# Mutating an antibody Fv against an Hpt domain protein

The target was an Hpt domain protein from Rhodobacterales.

Target sequence: MIDWPRVAELRDEIGVTEFDEVVPLFLQEVEATIADLPLRLHSAPETEAALHSLRGSALNLGFSAFAAICDDYEKTASAGDTAGIDMTLIAGLYEQSREAFLRDLPNQIAA

Starting Fv, with the heavy (H:) and light (L:) chains each numbered sequentially: VH: QVQLVQSGAEVKKPGASVKVSCKASGYTFKFFAMHWVRQAPGQGLEWMGYIYPKKGKTKYNEKFKGKATMTSDTSASTAYMELSSLRSDDTAVYYCARNDILITGFEYWGQGTTVTVSS VL: DIVMTQSPSTLSASVGDRVTITCKASQSVYKRIAWYQQKPGKAPKLLISDGFILASGVPSRFSGSGSGTEFTLTISSLQPDDFATYFCQQQFLYLGTFGQGTKLEIK

Folding the sequences together gives this model.
């Protein structure tokens, strides 16, 4: 669900203070993009761009399972197909990833 | 102490515009989204949208796109909401409220700004 | 858009009563629910965050429950200060939709 080695690597690269600022920023961006995604499904290029952005933010947060579904749907949209994109799956997997991340973050990066 | 202090009541004619301010103190203004919520007389609360001051990013409720414009001045720790082409059904109390994406809910609210639109 | 429907619209009760206010979402919002109290002429006050967590300074007679599509706010023993209007709000995916409100009146 969460790539904790990746999260720790990011935190080491940018520093503790910057990490604390960046996490809320990425969460806000991801949620805003998911919320808008249904409005973009009429356009395969817009859907592809949105999913590309979601995948990038997901990888920065270590949301590996969420990033994988975003990658798969990005490829589907790149081929011109948006009818098979399951918004319930995207939104649900995001929320599960967020809950796991926020719950476990103190224990995973302590010390 | 976090405080959100809004500008005073406004009386406007139809077709005019109004700009409501929300001055923040007690926290680092640029790191938290500022939301706007309206409440028409005797009605419930309606979410209008937000501005995230650090990035200047805005998100609007579709109902208010083209009606509301949200801006901020980070150096003054102040958020603004401008309403254009006012109509009588824009008469309401307008609140600013601070969001923390890590929790659900607005813990801090401005006192509200009454905008009255009458001919 | 996620629609939030509160019931009842008006609730009459006496001091000491146990009351429950219900909020229903048109789709799952998980635990991304907040509850507010509002008195006339005042801004709303946050009571419950994340469906269950009492906001700072909120008395323990207030509690929240539910998940997914159905949520309740319970006041275990009404006090005179509790007569007000109550709102639920969902913030799933950062789209802050409110319920229409429940006015709690003295019987």
């Amino acid at each position: 669900m969460i790539d904790w080695p990746r999260v720790a690597e990011l935190r080491d690269e940018i520093g503790v203070t910057e990490f604390d600022e960046v996490v809320p920023l990425f969460l806000q961006e991801v949620e805003a993009t998911i919320a808008d995604l249904p409005l973009r499904l009429h356009s395969a290029p817009e859907t592809e761009a949105a999913l590309h952005s979601l995948r990038g933010s997901a990888l920065n947060l270590g949301f590996s399972a969420f990033a994988a579904i975003c990658d798969d749907y990005e490829k589907t949209a790149s081929a011109g197909d948006t009818a098979g994109i399951d918004m319930t799956l995207i939104a649900g997997l995001y929320e599960q990833s967020r809950e796991a991340f926020l719950r476990d973050l103190p224990n995973q990066i302590a010390a | 102490q976090v405080q959100l202090v809004q500008s005073g009541a406004e009386v406007k004619k139809p077709g005019a515009s109004v700009k409501v301010s929300c001055k923040a103190s007690g926290y680092t203004f640029k790191f938290f989204a500022m939301h706007w919520v309206r409440q028409a007389p005797g009605q419930g609360l309606e979410w209008m949208g937000y501005i995230y001051p650090k990035k200047g990013k805005t998100k609007y409720n579709e109902k208010f796109k083209g009606k509301a414009t949200m801006t901020s001045d980070t150096s003054a720790s102040t958020a603004y909401m401008e309403l254009s082409s006012l109509r009588s059904d824009d008469t309401a109390v307008y609140y600013c409220a601070r969001n923390d994406i890590l929790i659900t809910g607005f813990e801090y609210w401005g006192q509200g700004t009454t905008v009255t639109v009458s001919s | 858009d996620i629609v939030m429907t509160q019931s009842p619209s008006t609730l009459s009760a006496s001091v000491g009563d146990r009351v429950t206010i219900t909020c229903k979402a048109s789709q799952s919002v998980y635990k991304r629910i907040a509850w507010y109290q509002q008195k006339p002429g005042k801004a709303p006050k946050l009571l419950i965050s994340d469906g269950f967590i009492l906001a700072s300074g909120v008395p323990s007679r207030f509690s929240g429950s539910g998940s997914g599509t159905e949520f309740t706010l319970t006041i275990s023993s009404l006090q005179p200060d509790d007569f007000a209007t109550y709102f639920c709000q969902q913030q799933f995916l950062y789209l802050g939709t409110f319920g229409q409100g429940t006015k709690l009146e003295i019987k």

Every structure and binding outcome here was predicted by computation, with no experimental measurement behind it.

## 1. L:Y30→T

In the starting design, which was the first incumbent, L:Y30 of CDR-L1 lay against target G92 and E95. With L:Y30→T, the binder was predicted to hold the target less tightly, and the mutation was dropped.

The variant could not be placed on the target with confidence, so its contacts were unknown. Glycine leaves an open patch on a helix that a flat ring can cover, and threonine was probably too short to do so.

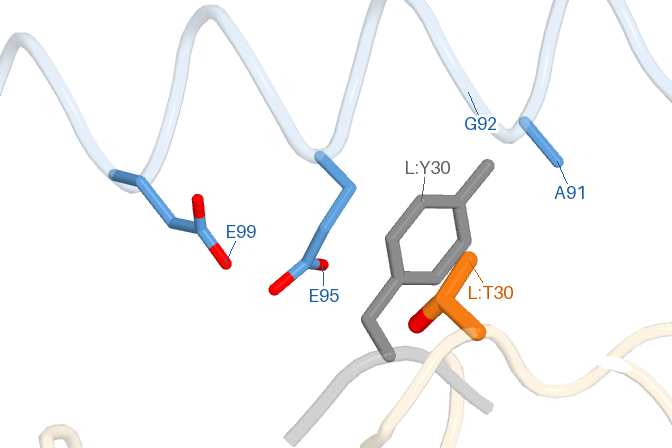
L:Y30→T, with the old side chain in gray, the new one in orange, and target A91, G92, E95 and E99 in blue. Here and below, any dashes link polar atoms that lie close in one sampled model; the text follows the consensus of the predictions, so the two can differ.

## 2. L:F92→V

L:F92 in CDR-L3 rested on target A91 and E95, about one helical turn apart. With L:F92→V in place, predicted binding fell, and the incumbent stood.

No reliable pose emerged. Valine preserved the hydrophobic character but had less reach and surface, which suggested that being nonpolar was not enough here.

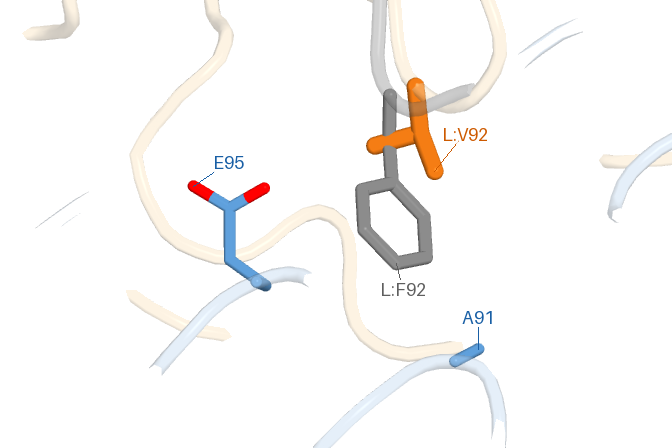
L:F92→V laid onto the incumbent's pose, beside target A91 and E95.

## 3. H:F32→Y

This mutation added a hydroxyl to H:F32, a CDR-H1 residue with no persistent target contact. The H:F32→Y variant was predicted to bind the target better and became the incumbent.

The tyrosine made no lasting contact either, so the contacts did not explain the gain. An indirect effect on the loop's shape was one possibility.

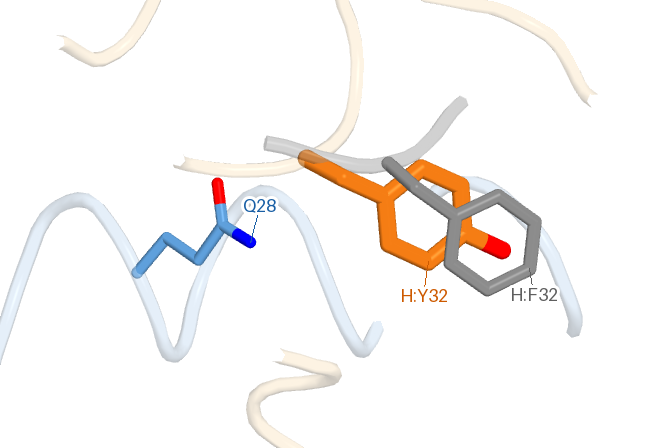
H:F32→Y, shown with target Q28.

## 4. L:F92→S

A small, polar serine replaced the CDR-L3 ring that covered target A91 and E95. Modeling suggested that, upon L:F92→S, the binder lost a great deal of affinity for the target. The incumbent kept its phenylalanine.

The bound arrangement was uncertain. Serine gave up both bulk and hydrophobicity, which may be why the loss was large where valine's had been more moderate.

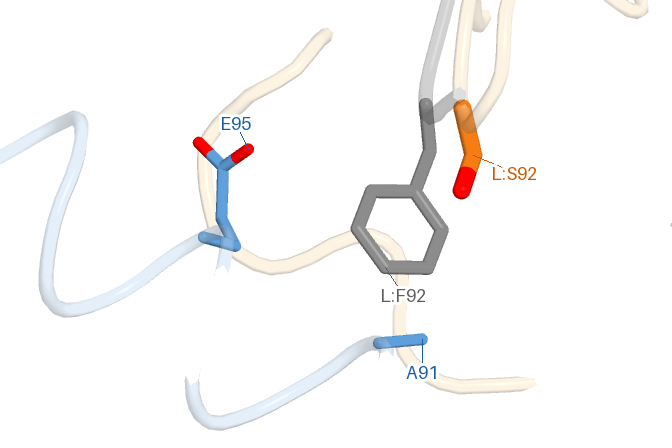
L:F92→S superimposed on the incumbent's pose, with target A91 and E95.

## 5. L:R32→E

L:R32 in CDR-L1 formed salt bridges with target E31 and E95. It also lay against target E95 and R98, close to the latter's like charge. Making L:R32→E on the binder sent predicted binding far below the incumbent's, and the arginine stayed.

There was no trustworthy pose to inspect. A glutamate might have paired with target R98, but it would also have faced the acids that the arginine had bridged. Their repulsion and the lost salt bridges probably outweighed any benefit.

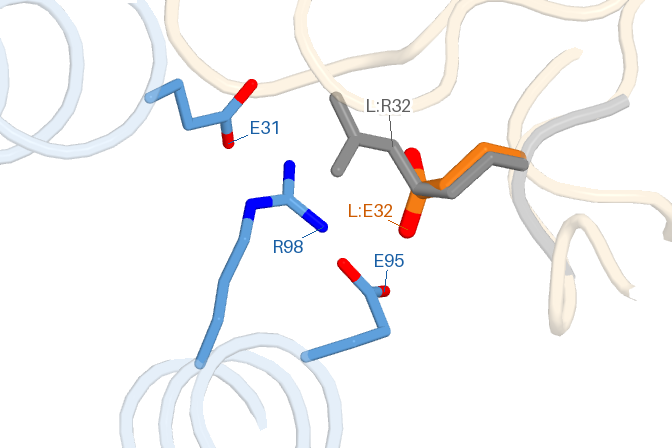
L:R32→E laid onto the incumbent's pose, among target E31, E95 and R98.

## 6. H:I101→H

H:I101 in CDR-H3 nestled among target P24, L27, Q28 and E31, and made a backbone hydrogen bond to target R98. With H:I101→H, the binder appeared in the model to bind far less tightly, so the mutation was discarded.

No dependable complex was obtained. Histidine is flat and fairly polar, and it probably fitted poorly where a branched aliphatic side chain had met proline, leucine and the stems of polar residues.

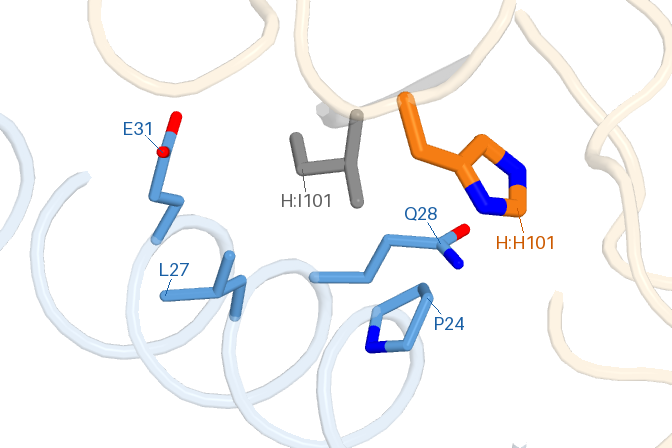
H:I101→H, with target P24, L27, Q28 and E31.

## 7. L:K31→L

L:K31 in CDR-L1 only grazed target E99. With L:K31→L in place, computed binding fell steeply, and the incumbent was unchanged.

The variant had no well-defined pose, and so faint an original contact did not account for the size of the loss. Leucine removed a positive charge near an acidic surface, but this variant could not separate charge from shape.

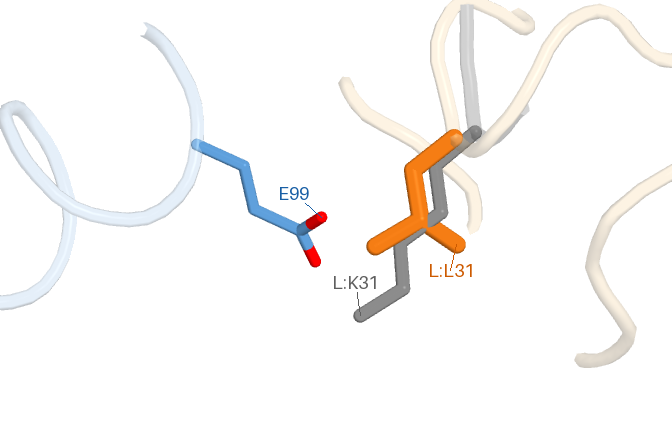
L:K31→L, shown with target E99.

## 8. L:K31→R

Arginine kept the charge of the lysine that brushed target E99, while replacing its amine with a broader guanidinium group. The L:K31→R variant was predicted to bind the target much worse and was set aside.

Its placement was again unresolved. Positive charge alone evidently did not suffice, so something more particular to lysine, perhaps its slim shape, seemed to matter.

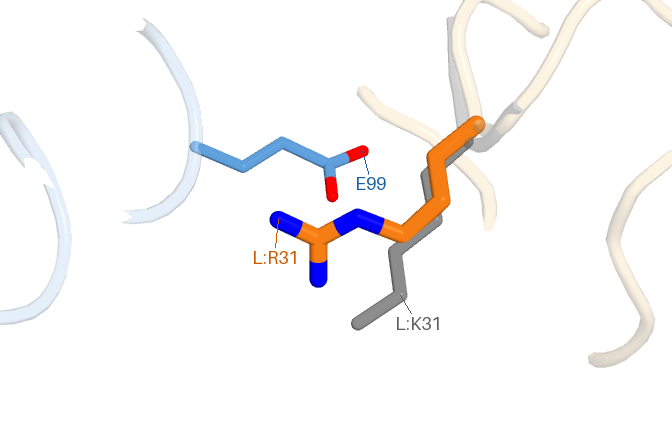
L:K31→R overlaid on the incumbent's pose, with target E99.

## 9. L:F92→K

This mutation put a long, positively charged side chain where L:F92 met target A91 and E95. Modeling suggested that, upon L:F92→K, the binder lost much of its affinity. The incumbent stood.

A salt bridge to target E95 was conceivable, but no credible pose supported one. As with valine and serine, the likeliest cause was the missing ring. An acidic neighbor need not call for a basic partner, since its carbon stem can serve as a packing surface.

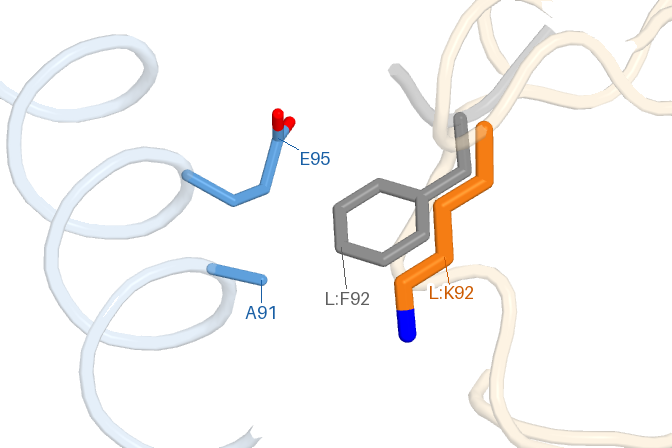
L:F92→K laid onto the incumbent's pose, next to target A91 and E95.

## 10. H:A33→Y + L:F92→N

H:A33 in CDR-H1 made only glancing contact with target Q28, while L:F92 rested on target A91 and E95. Making H:A33→Y + L:F92→N on the binder took predicted binding far down from the incumbent's, and neither mutation was kept.

The complex could not be modeled with confidence, and the effects could not be separated. Asparagine fitted the pattern of losses on removing the L:F92 ring, but a bulky tyrosine in place of alanine might also have crowded the interface.

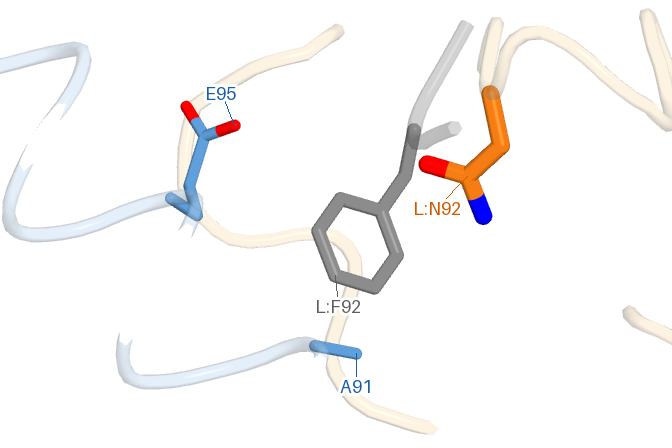
L:F92→N from the double variant, laid onto the incumbent's pose with target A91 and E95.

## 11. L:Y30→N

A short amide replaced the CDR-L1 ring that lay over target G92 and E95. With L:Y30→N, the binder was predicted to hold the target far less tightly, and the tyrosine was retained.

The new contacts could not be established. Threonine and asparagine can both form hydrogen bonds, yet neither stood in for tyrosine, which pointed to the ring as the useful feature.

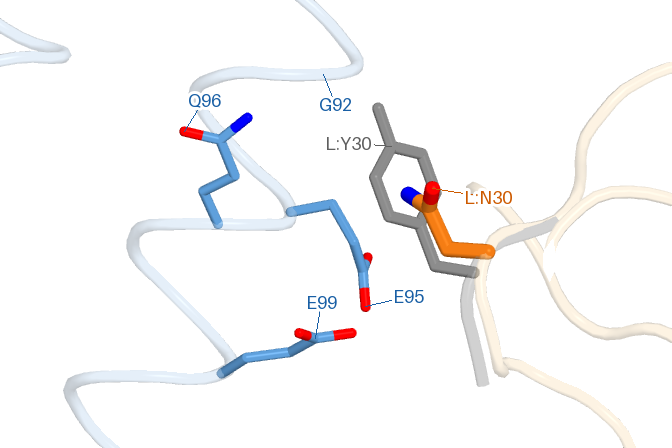
L:Y30→N, with target G92, E95, Q96 and E99.

## 12. H:F31→L

In the incumbent, H:F31 of CDR-H1 leaned on target L25. With H:F31→L in place, predicted binding stayed about level, so the incumbent was not replaced.

The leucine lay against target E21 instead, one turn along the helix. One modest packing contact seemed to have been traded for another, with no evident need for a ring.

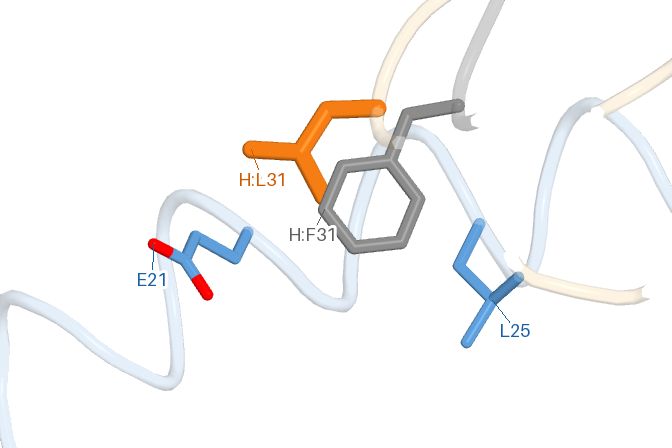
H:F31→L, shown with target E21 and L25.

## 13. H:I101→Y

A large aromatic side chain replaced the CDR-H3 isoleucine that sat among target P24, L27, Q28 and E31. The H:I101→Y variant was computed to bind the target far worse and was dropped.

No reliable pose was found. Together with the histidine result, this suggested a site too snug for rings with polar groups. A poor fit might also have disturbed the backbone hydrogen bond to target R98.

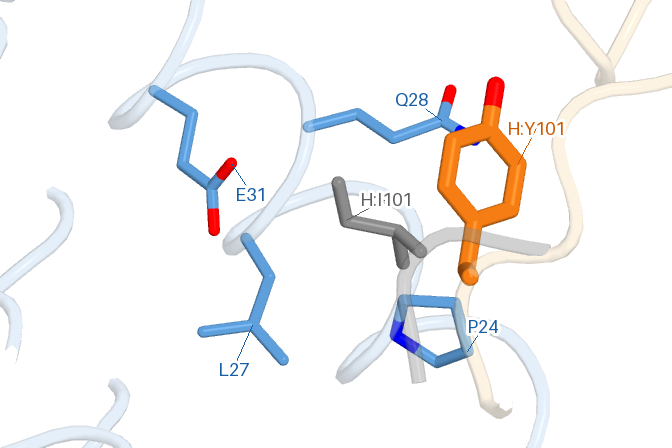
H:I101→Y superimposed on the incumbent's pose, with target P24, L27, Q28 and E31.

## 14. L:K31→N

Asparagine offered a shorter, neutral, polar alternative to the lysine that skimmed target E99. Modeling suggested that, upon L:K31→N, the binder's affinity dropped sharply. The lysine stayed.

This variant also lacked a convincing pose. Hydrophobic, basic and neutral polar replacements had all been costly, which the contacts did not explain. The lysine may have helped to position its neighbors, L:Y30 and L:R32.

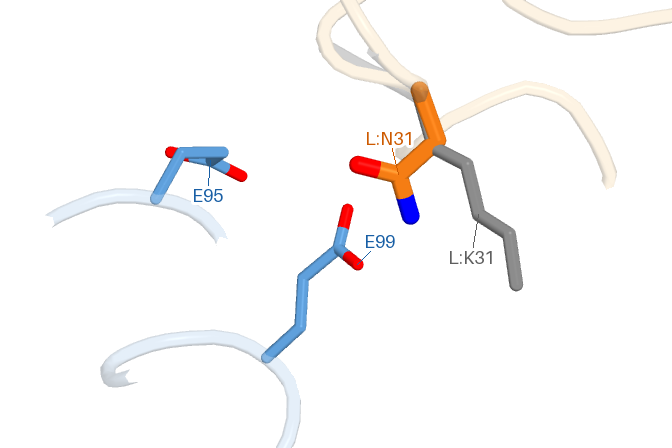
L:K31→N laid onto the incumbent's pose, with target E95 and E99.

## 15. L:Y94→L

L:Y94 in CDR-L3 made only marginal contact with target Q28 and E31. Making L:Y94→L on the binder moved predicted binding above the incumbent's. This variant, which also carried H:F32→Y, took over.

The leucine packed against target Q28, E31 and A32. Its compact, branched shape probably settled onto this stretch of helix more readily than the long, rigid tyrosine had, allowing a smaller residue to make fuller contact.

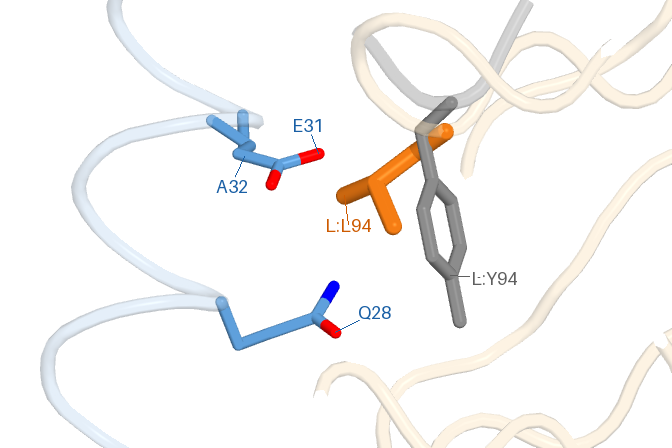
L:Y94→L, with target Q28, E31 and A32.

## 16. H:L102→D

H:L102 in CDR-H3 sat against target P24. With H:L102→D, the binder appeared in the model to bind far less tightly, and the mutation was rejected.

The aspartate's contacts remained uncertain. It probably removed hydrophobic packing and brought a charge that was costly to strip of water beside a nonpolar patch, on a target already rich in acids.

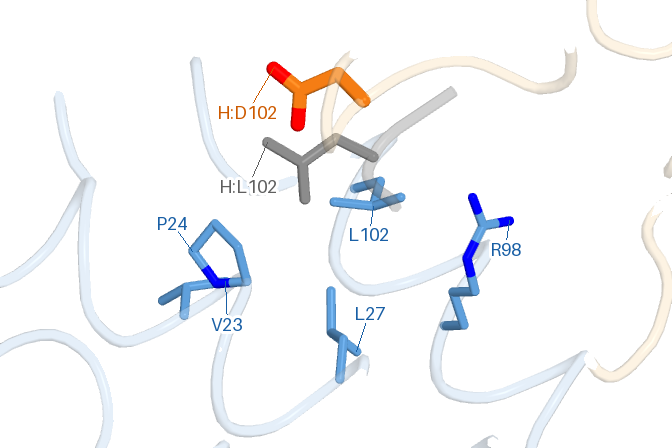
H:L102→D overlaid on the incumbent's pose, with target V23, P24, L27, R98 and L102.

## 17. H:K57→R

H:K57 in CDR-H2 rested on target A32 without forming a salt bridge. With H:K57→R in place, predicted binding rose. The mutation joined H:F32→Y and L:Y94→L in a new incumbent.

The arginine kept the contact with target A32 and added a salt bridge to target E29, probably thanks to its longer reach and broader charged tip. The same substitution had been costly at L:K31, so the value of a conservative swap depended on its surroundings.

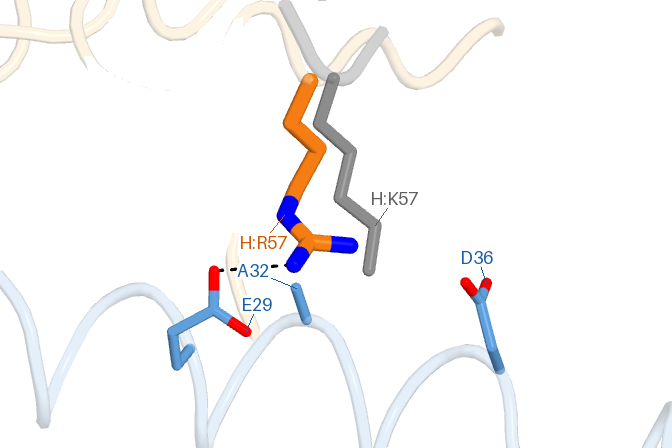
H:K57→R, with target E29, A32 and D36.

## 18. H:F31→L + L:Y30→F

In this incumbent, H:F31 lay against target E21. L:Y30 covered target G92 and E95 and formed a hydrogen bond to the backbone of that glycine. The H:F31→L + L:Y30→F variant was predicted to bind the target better, and both mutations were kept.

H:L31 still met target E21, while L:F30 retained the packing on target G92 and E95 without the hydrogen bond. That supported the inference that the ring mattered more than its hydroxyl. H:F31→L alone had been about neutral, but in an earlier incumbent, so the gain could be assigned only to the pair.

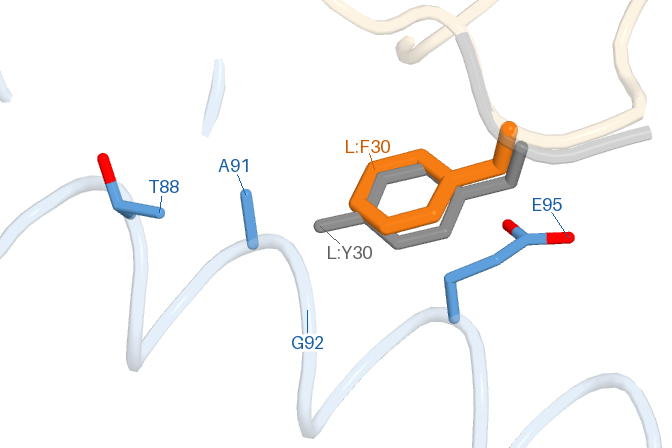
L:Y30→F from the double variant, with target T88, A91, G92 and E95.

## The final design and what the predictions favored

The best design overall carried H:F31→L + H:F32→Y + H:K57→R + L:Y30→F + L:Y94→L. It was predicted to bind far better than the starting Fv, and its interface was modeled with confidence.

Final sequences: VH: QVQLVQSGAEVKKPGASVKVSCKASGYTFKLYAMHWVRQAPGQGLEWMGYIYPKKGRTKYNEKFKGKATMTSDTSASTAYMELSSLRSDDTAVYYCARNDILITGFEYWGQGTTVTVSS VL: DIVMTQSPSTLSASVGDRVTITCKASQSVFKRIAWYQQKPGKAPKLLISDGFILASGVPSRFSGSGSGTEFTLTISSLQPDDFATYFCQQQFLLLGTFGQGTKLEIK

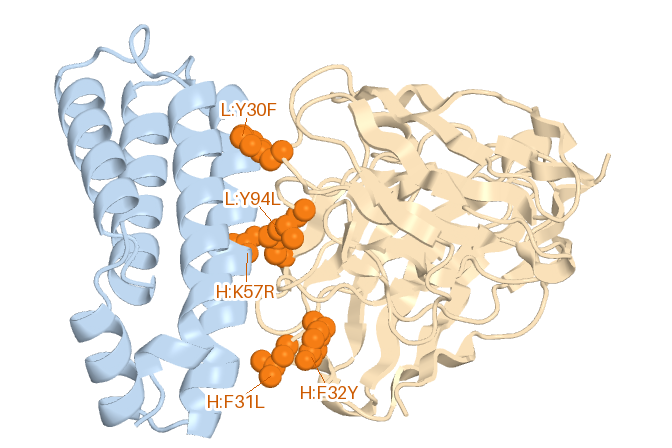
The whole final complex, with the target in pale blue, the binder in pale orange, and the side chains that differ from the start as orange spheres.

The predictions favored positive side chains placed to meet the acids on the target's helices. L:R32 paired with target E31 and E95, H:R57 with target E29, and H:K59 with target D36. They also favored keeping L:K31 and using tyrosine at H:32, for reasons the contacts did not reveal.

For packing, the predictions favored aromatic rings at L:30 and L:92, over target A91, G92 and E95. Branched aliphatic residues suited H:101 and L:94, along the helix from target P24 to A32, and leucine suited H:102, which lay against target L102 in the final model. H:Y52, H:K54 and H:K55 gathered around target L25, and L:L93 met target E31, I34, A35 and Y94, though none of these binder residues was varied. Backbone hydrogen bonds linked H:I101 to target R98, and L:L93 and L:L94 to target E31. H:31 accepted either phenylalanine or leucine.

The changes to avoid, by these predictions, were small polar residues at L:30, loss of the ring at L:92, histidine or tyrosine at H:101, replacement of L:K31, and acidic side chains at L:32 or H:102.